The target is an anti-anti-sigma factor from Saccharothrix, possibly one domain of the full protein. Proteins of this family help control bacterial transcription by binding anti-sigma factors.

Target sequence: MNGVPEQHSPLSTRCRCEVRQGNARACIAVTGEIDLSNAEELARVVVDALRVHRPQRLRLDLDGVTFLGAAGARALLQGRIEADREGCALEIGSAGTRVEKVLALCGVRADPLPSGVRSGSV

The site spans two helices and the neighbouring loops, with nonpolar patches bordered by charged residues. An 87-residue minibinder faces it with a beta sheet.

Starting binder: EFYLLVRPKLGNKITNKSEVFEGTLGMTPEELLNDAKNIAKKLDKKVLKKLKKMMKKYKAKTLLVEIFFKDDNGELIVYEIEIEKEQ

Modelled complex:
Amino acid sequence: MNGVPEQHSPLSTRCRCEVRQGNARACIAVTGEIDLSNAEELARVVVDALRVHRPQRLRLDLDGVTFLGAAGARALLQGRIEADREGCALEIGSAGTRVEKVLALCGVRADPLPSGVRSGSV
Amino acid sequence: EFYLLVRPKLGNKITNKSEVFEGTLGMTPEELLNDAKNIAKKLDKKVLKKLKKMMKKYKAKTLLVEIFFKDDNGELIVYEIEIEKEQ
Repeated sequence: MNGVPEQHSPLSTRCRCEVRQGNARACIAVTGEIDLSNAEELARVVVDALRVHRPQRLRLDLDGVTFLGAAGARALLQGRIEADREGCALEIGSAGTRVEKVLALCGVRADPLPSGVRSGSV
Repeated sequence: EFYLLVRPKLGNKITNKSEVFEGTLGMTPEELLNDAKNIAKKLDKKVLKKLKKMMKKYKAKTLLVEIFFKDDNGELIVYEIEIEKEQ
């Protein structure tokens, strides 16, 4: 019988960590749909990667994300806050057009000022 | 102000065909934080018309709607509701 209710696609993540010249870099590849049902799981994946690998840089690749809700964007912002507390640069990789729009609306994409620019400095 | 991120639900399947609307509620962000249960009843008529148009466009009787905004502290607040077309 068709029509069996299905949950959203499961969130799938893969984390890789490389150390080059004493600098740890981690990358989490995210696949699937991110909504309220799994956004907390994404936030935990980010925190766990920070704790386990203690990287200087953490990149989230969103190429495999087919839907990103505002809850997912909030999880990314939470992950950025935690990365910042650990001294880790969190990078959000490229994503599909619809996902990029959500990232922009939720403030996940960098503000228009370049990294490191502050009031009164050059 | 707030945004709605809306996905049509076709039968038991939530599609990835989403649309984003900017809108207003008949309530402030503080009221929304204090009484999320009434969100669907407080959507203004312009938003409701857009949602009904989306239901017709995708032949969906149910929409999954995220409502989101930034509060005074800059935190992203998110609510999710389902809206069904009433017969």

Nothing here has been measured for binding: every structure and effect comes from a prediction model. Each design is made from the best one so far, which I call the template, and compared with it. Changed residues are always the binder's.

## Design 1: Ile77 to Gln

Ile77 sits in strand 4 and has no steady contact with the target. Replacing it with Gln is predicted to be very damaging, and the model can no longer place the binder with confidence. Interface contacts don't explain this. Its neighbours Leu76 and Val78 both face the target, so position 77 probably points the other way and may act through the binder's fold.

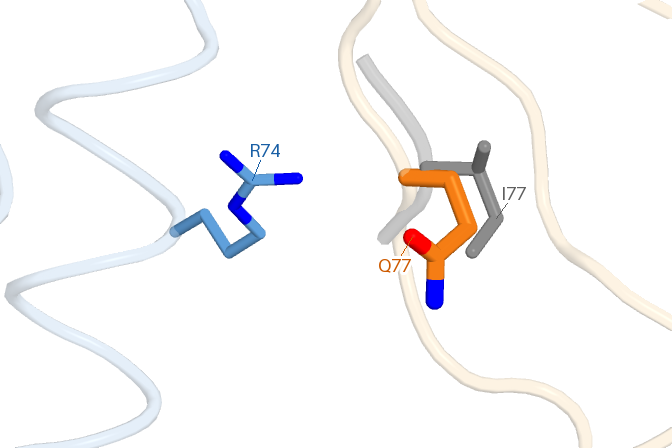
Ile77 to Gln, laid onto the template's pose near target Arg74, with the old side chain gray, the new one orange and target residues blue. Each close-up shows one of several predicted models, with close polar atoms joined by dashes; only those that persist from model to model count as bonds in the text.

## Design 2: Val20 to Lys, Leu64 to Val

Val20, in strand 2, rests against target Leu105, while Leu64 in strand 3 makes no lasting target contact. The pair is predicted to bind far more weakly, with no reliable pose. Lys would bring a positive charge to a nonpolar contact near target Lys101, but a smaller residue at 64 could also loosen the fold.

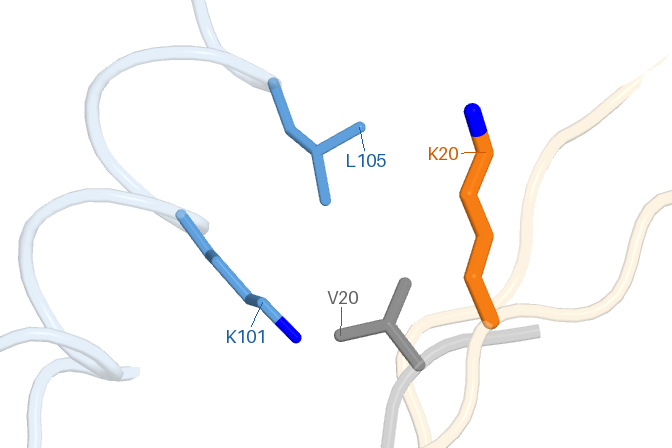
Val20 to Lys, with target Lys101 and Leu105.

## Design 3: Asn12 to Asp, Glu66 to Met

Loop residue Asn12 only grazes target Glu6. Glu66, in strand 3, lies against target Gly69 and Ala70 and hydrogen bonds to the backbone of Ala70 and Ala71. Together the changes are predicted to be severely damaging, leaving the pose uncertain. I suspect Met66, which cannot reproduce a carboxylate's hydrogen bonds, though Asp12 is not tested separately.

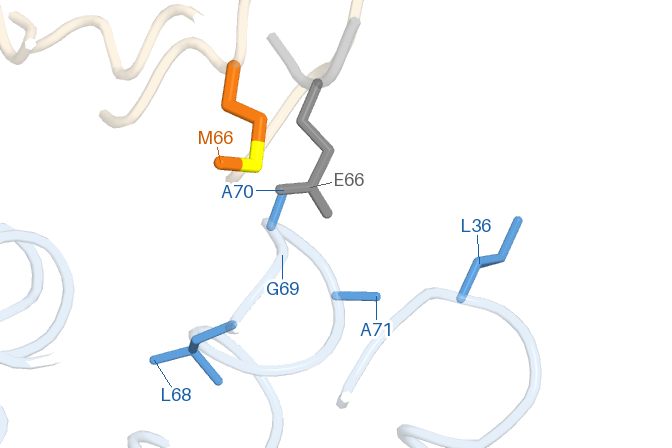
Glu66 to Met, with target Leu36 and Leu68 through Ala71.

## Design 4: Glu66 to Gln, Glu80 to Asp

Glu66 again gives up its carboxylate at the target backbone, and Glu80, which touches target Leu36 from strand 4, is shortened by one carbon. Predicted binding is much weaker, and no dependable complex emerges. Both substitutions look conservative, but one removes a charge and the other reduces reach. This design alone cannot tell them apart.

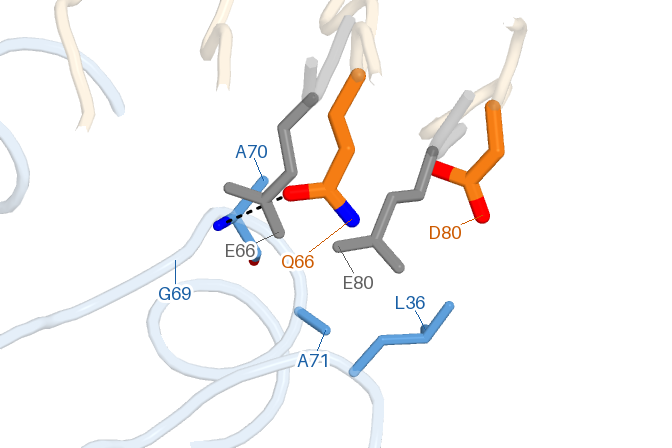
Glu66 to Gln and Glu80 to Asp, with target Leu36, Gly69, Ala70 and Ala71.

## Design 5: Glu66 to Gln

Here the residue bonded to target Ala70 and Ala71 is the only one changed. That is enough for a heavily damaging prediction, again without a credible pose. Those alanines lie at the start of a helix, where backbone NH groups lack partners and favor a negative charge. Glu probably caps this helix end, and Gln, similar in shape but neutral, appears unable to stand in.

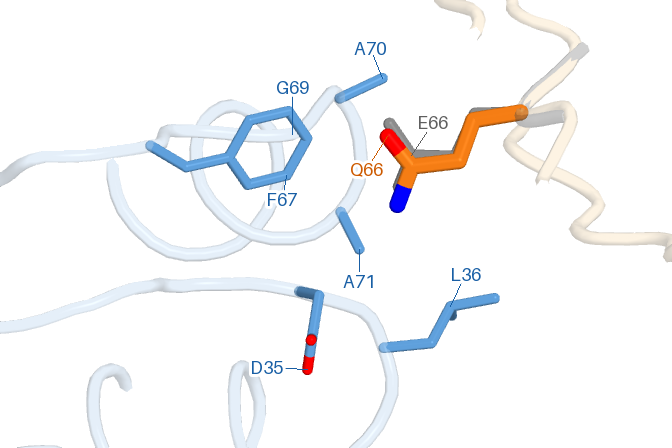
Glu66 to Gln on the template's pose, with target Asp35, Leu36, Phe67, Gly69, Ala70 and Ala71.

## Design 6: Glu80 to Leu

Glu80, the contact for target Leu36, becomes nonpolar. The change is predicted to be tolerated, scoring about level with the template, and is not carried forward. Leu80 touches the same leucine. The contact likely depends on side-chain carbons, which both residues supply, and has little need of the charge.

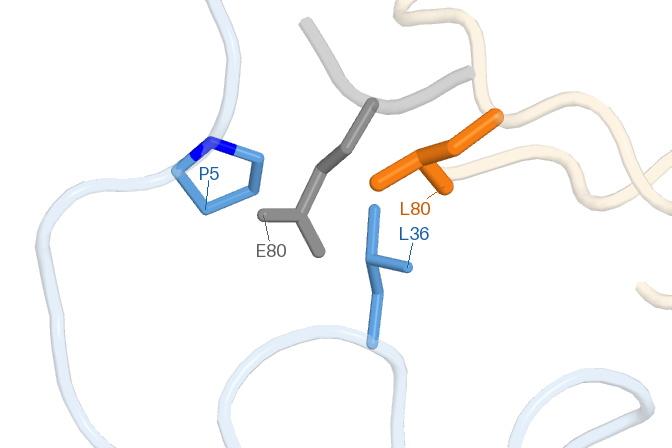
Glu80 to Leu, with target Pro5 and Leu36.

## Design 7: Phe68 to Val, Lys70 to Met

Both positions are in strand 3. Phe68 nestles against target Ala70, Leu105 and Cys106, whereas Lys70 just brushes Cys106 and Gly107. The model predicts far weaker binding and settles on no convincing pose. Val is probably too small to fill the nonpolar space the ring occupies, although Met70 may share the blame.

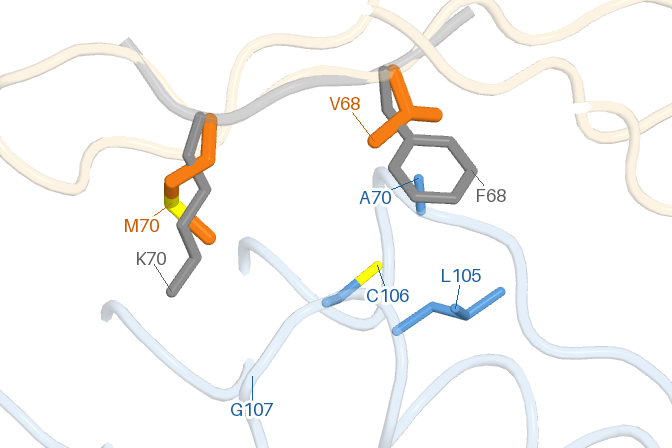
Phe68 to Val and Lys70 to Met on the template's pose, with target Ala70, Leu105, Cys106 and Gly107.

## Design 8: Met54 to Ile, Ile83 to Val

Neither Met54 in helix 2 nor Ile83 in strand 4 is in steady contact with the target. This combination is predicted to be advantageous and becomes the template. The new residues also stay off the interface, but binder Val20 picks up a contact with target Lys101. Adjusted packing within the binder may present the sheet better, and either change could be responsible.

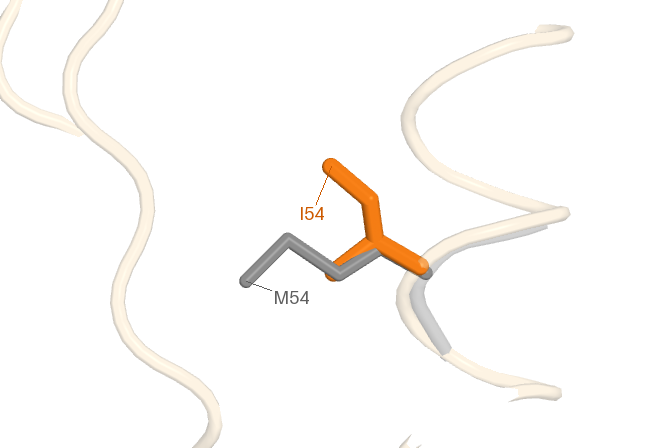
Met54 to Ile, with the old binder laid onto the new pose and no target residue close enough to draw.

## Design 9: Arg7 to Pro, Val78 to Arg

From strand 1, Arg7 forms salt bridges with target Glu33 and Asp35 and leans on Phe67. Val78, in strand 4, fits against target Ala70, Ala71 and Arg74. Changing both is predicted to be highly damaging, and the docking becomes unreliable. Each is a plausible cause: Pro removes the charge and suits strands poorly, while Arg crowds a snug spot beside another arginine.

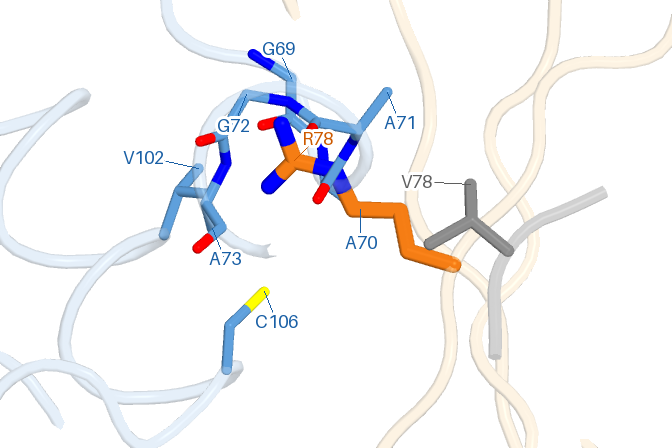
Val78 to Arg on the template's pose, with target Gly69 through Ala73, Val102 and Cys106.

## Design 10: Ser18 to Ala

Ser18, in the loop before strand 2, touches target Phe67 and hydrogen bonds through its backbone to Arg98. The Ala variant is predicted to bind more tightly and takes over as template.

Ala18 trades those contacts for a backbone-to-backbone hydrogen bond with Val122, the target's last residue. Binder Val20 makes a similar bond with target Gly120 and contacts Ser119, and binder Leu5 reaches Val122. In exchange, Leu5 leaves target Gly69 and Val20 leaves Lys101. Removing the hydroxyl seems to let the target's tail lie along the sheet's edge like an extra strand.

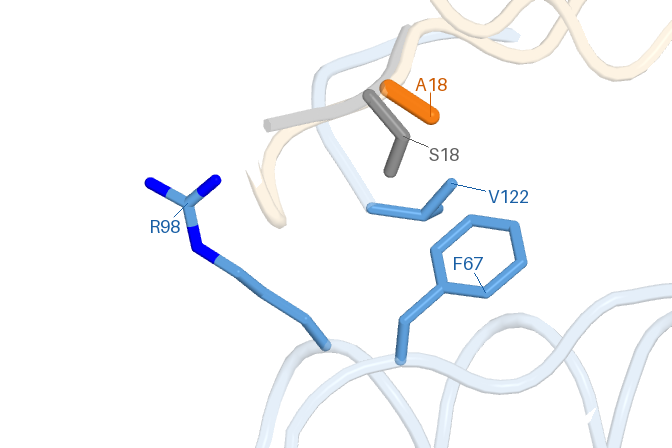
Ser18 to Ala, with target Phe67, Arg98 and Val122.

## Design 11: Arg7 to Lys, Glu66 to Lys

Arg7 pairs with target Glu33 and Asp35, and Glu66 bonds to the backbone of Ala70 and Ala71. With Lys at both positions, predicted binding drops sharply and no trustworthy pose remains. Lys7 at least keeps its charge. Lys66 reverses the charge facing the helix start, which is the likelier problem given the result with Gln66.

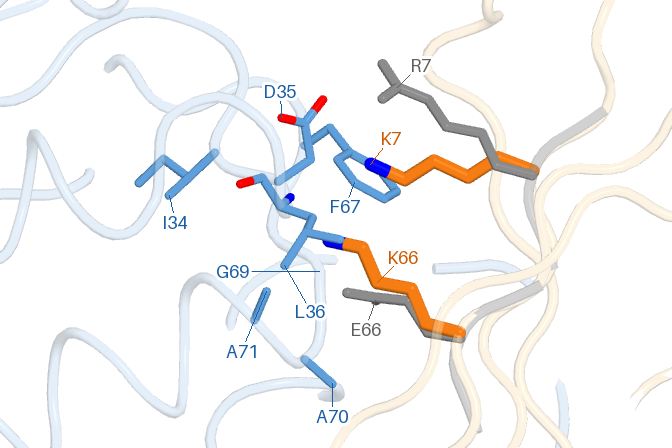
Glu66 to Lys and Arg7 to Lys on the template's pose, with target Ile34, Asp35, Leu36, Phe67 and Gly69 through Ala71.

## Design 12: Ile54 to Phe

Ile54 in helix 2 has no regular target contact. An aromatic ring here is predicted to be strongly damaging. Phe54 stays off the target too, yet binder Ala18 loses its bond to target Val122, and binder Leu5 lets go of Val102 and Val122 and returns to Gly69. The bulkier residue may disturb the binder's packing enough to shift the sheet.

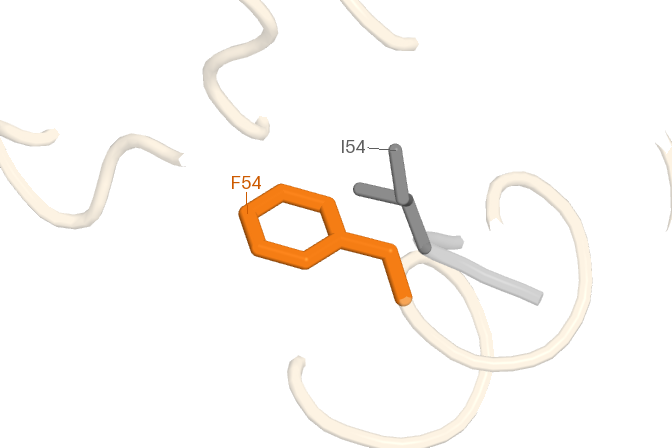
Ile54 to Phe, with no target residue close enough to draw.

## Design 13: Glu22 to Asp, Glu80 to Tyr

Glu22 in strand 2 makes only glancing contact with target Arg118, and Glu80 lies on Leu36. This design is predicted to bind more weakly. Asp22 has no steady target contact, Tyr80 still touches Leu36, and binder Val20 regains target Lys101. The shorter acid may hold the tail less well, or the ring may fit awkwardly, but the contacts don't settle it.

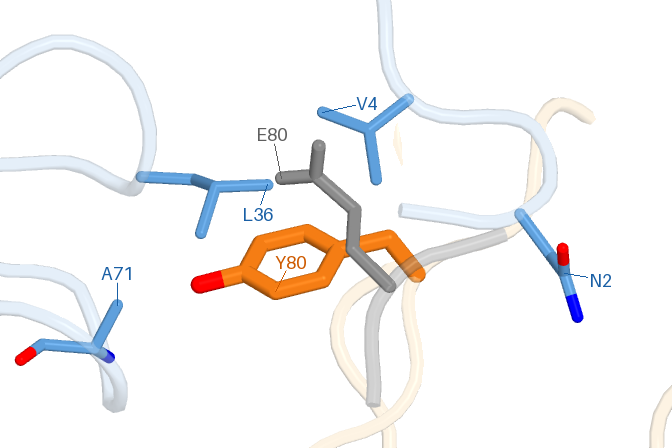
Glu80 to Tyr, with target Asn2, Val4, Leu36 and Ala71.

## Design 14: Lys61 to Asp, Ile77 to Gln

Lys61 in strand 3 and Ile77 in strand 4 both lack steady target contacts. The two changes together are predicted to be advantageous, giving a new template. Neither new residue engages the target, so contacts offer no explanation. Gln77 is very damaging in the prediction for design 1, which suggests that its effect depends on context, whether Asp61 or the changes adopted in between.

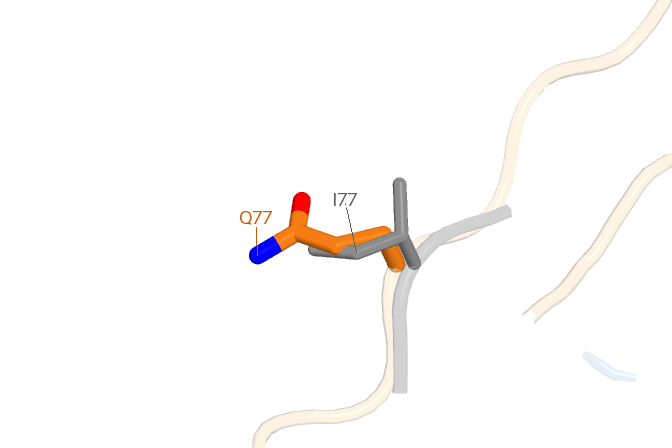
Ile77 to Gln, with no target residue near enough to be shown.

## Design 15: Arg7 to Gln, Glu66 to Asp

Arg7 again supplies the salt bridges to target Glu33 and Asp35, and Glu66 the bonds to Ala70 and Ala71. Much weaker binding is predicted, with the binder's placement left in doubt. Gln7 cannot form a salt bridge, and Asp66 keeps the charge but may fall short of the helix. Either loss could account for the result.

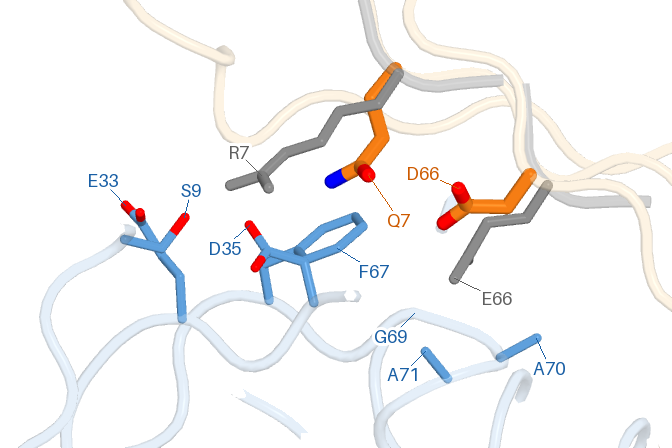
Glu66 to Asp and Arg7 to Gln on the template's pose, with target Ser9, Glu33, Asp35, Phe67 and Gly69 through Ala71.

## Design 16: Asn16 to Glu, Val78 to Gly

Loop residue Asn16 rests on target Phe67, and Val78 sits against Ala70, Ala71 and Arg74. The prediction is again severely damaging, with no well-defined complex. Gly would leave a gap and make the strand more flexible, while Glu16 may be repelled by target Glu33. Their effects cannot be separated.

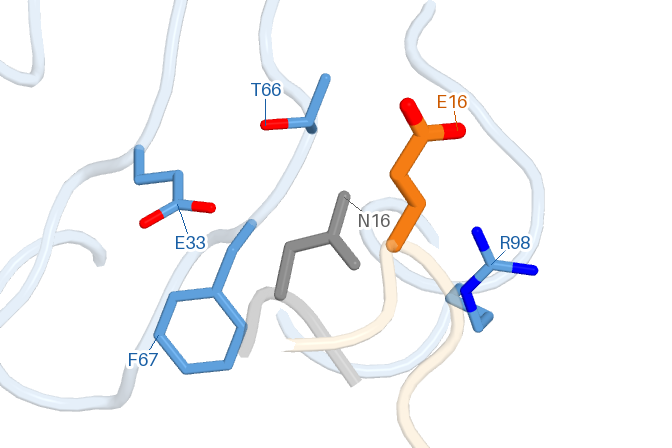
Asn16 to Glu, with target Glu33, Thr66, Phe67 and Arg98.

## The best design

Design 14 is the best overall, with a confidently modelled interface and far tighter predicted binding than the start. It carries Ser18 to Ala, Met54 to Ile, Lys61 to Asp, Ile77 to Gln and Ile83 to Val.

Final binder: EFYLLVRPKLGNKITNKAEVFEGTLGMTPEELLNDAKNIAKKLDKKVLKKLKKIMKKYKADTLLVEIFFKDDNGELQVYEIEVEKEQ

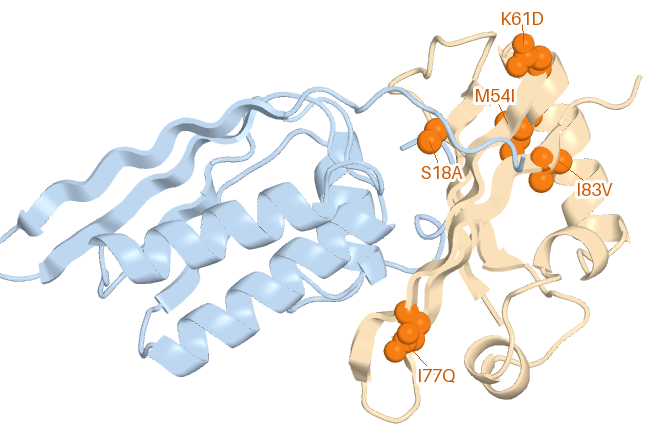
The final complex, with the target pale blue, the binder pale orange and side chains that differ from the start as orange spheres.

## What this target wants

The predictions favor Glu at binder position 66, facing the backbone of target Ala70 and Ala71. Even Gln fails there. They also favor a nonpolar centre: Phe68, Leu76 and Val78 against the target's helices, with Tyr3, Leu5 and Val20 covering target Leu105, Val102 and Phe67. Arg7 complements target Glu33 and Asp35. The case for Arg7, Val20, Phe68 and Val78 rests on paired changes, and that for Tyr3, Leu5 and Leu76 on contacts alone.

At the sheet's edge, the models prefer Ala18, with binder residues 18 to 20 hydrogen bonding to target Gly120 through Val122. Position 80 accepts either Glu or Leu against target Leu36.

The predictions argue against losing the charge at 66, adding charges to the nonpolar centre or shrinking its side chains, and putting Phe at 54. Positions away from the target deserve attention too, since four of the five retained changes make no steady contact with it.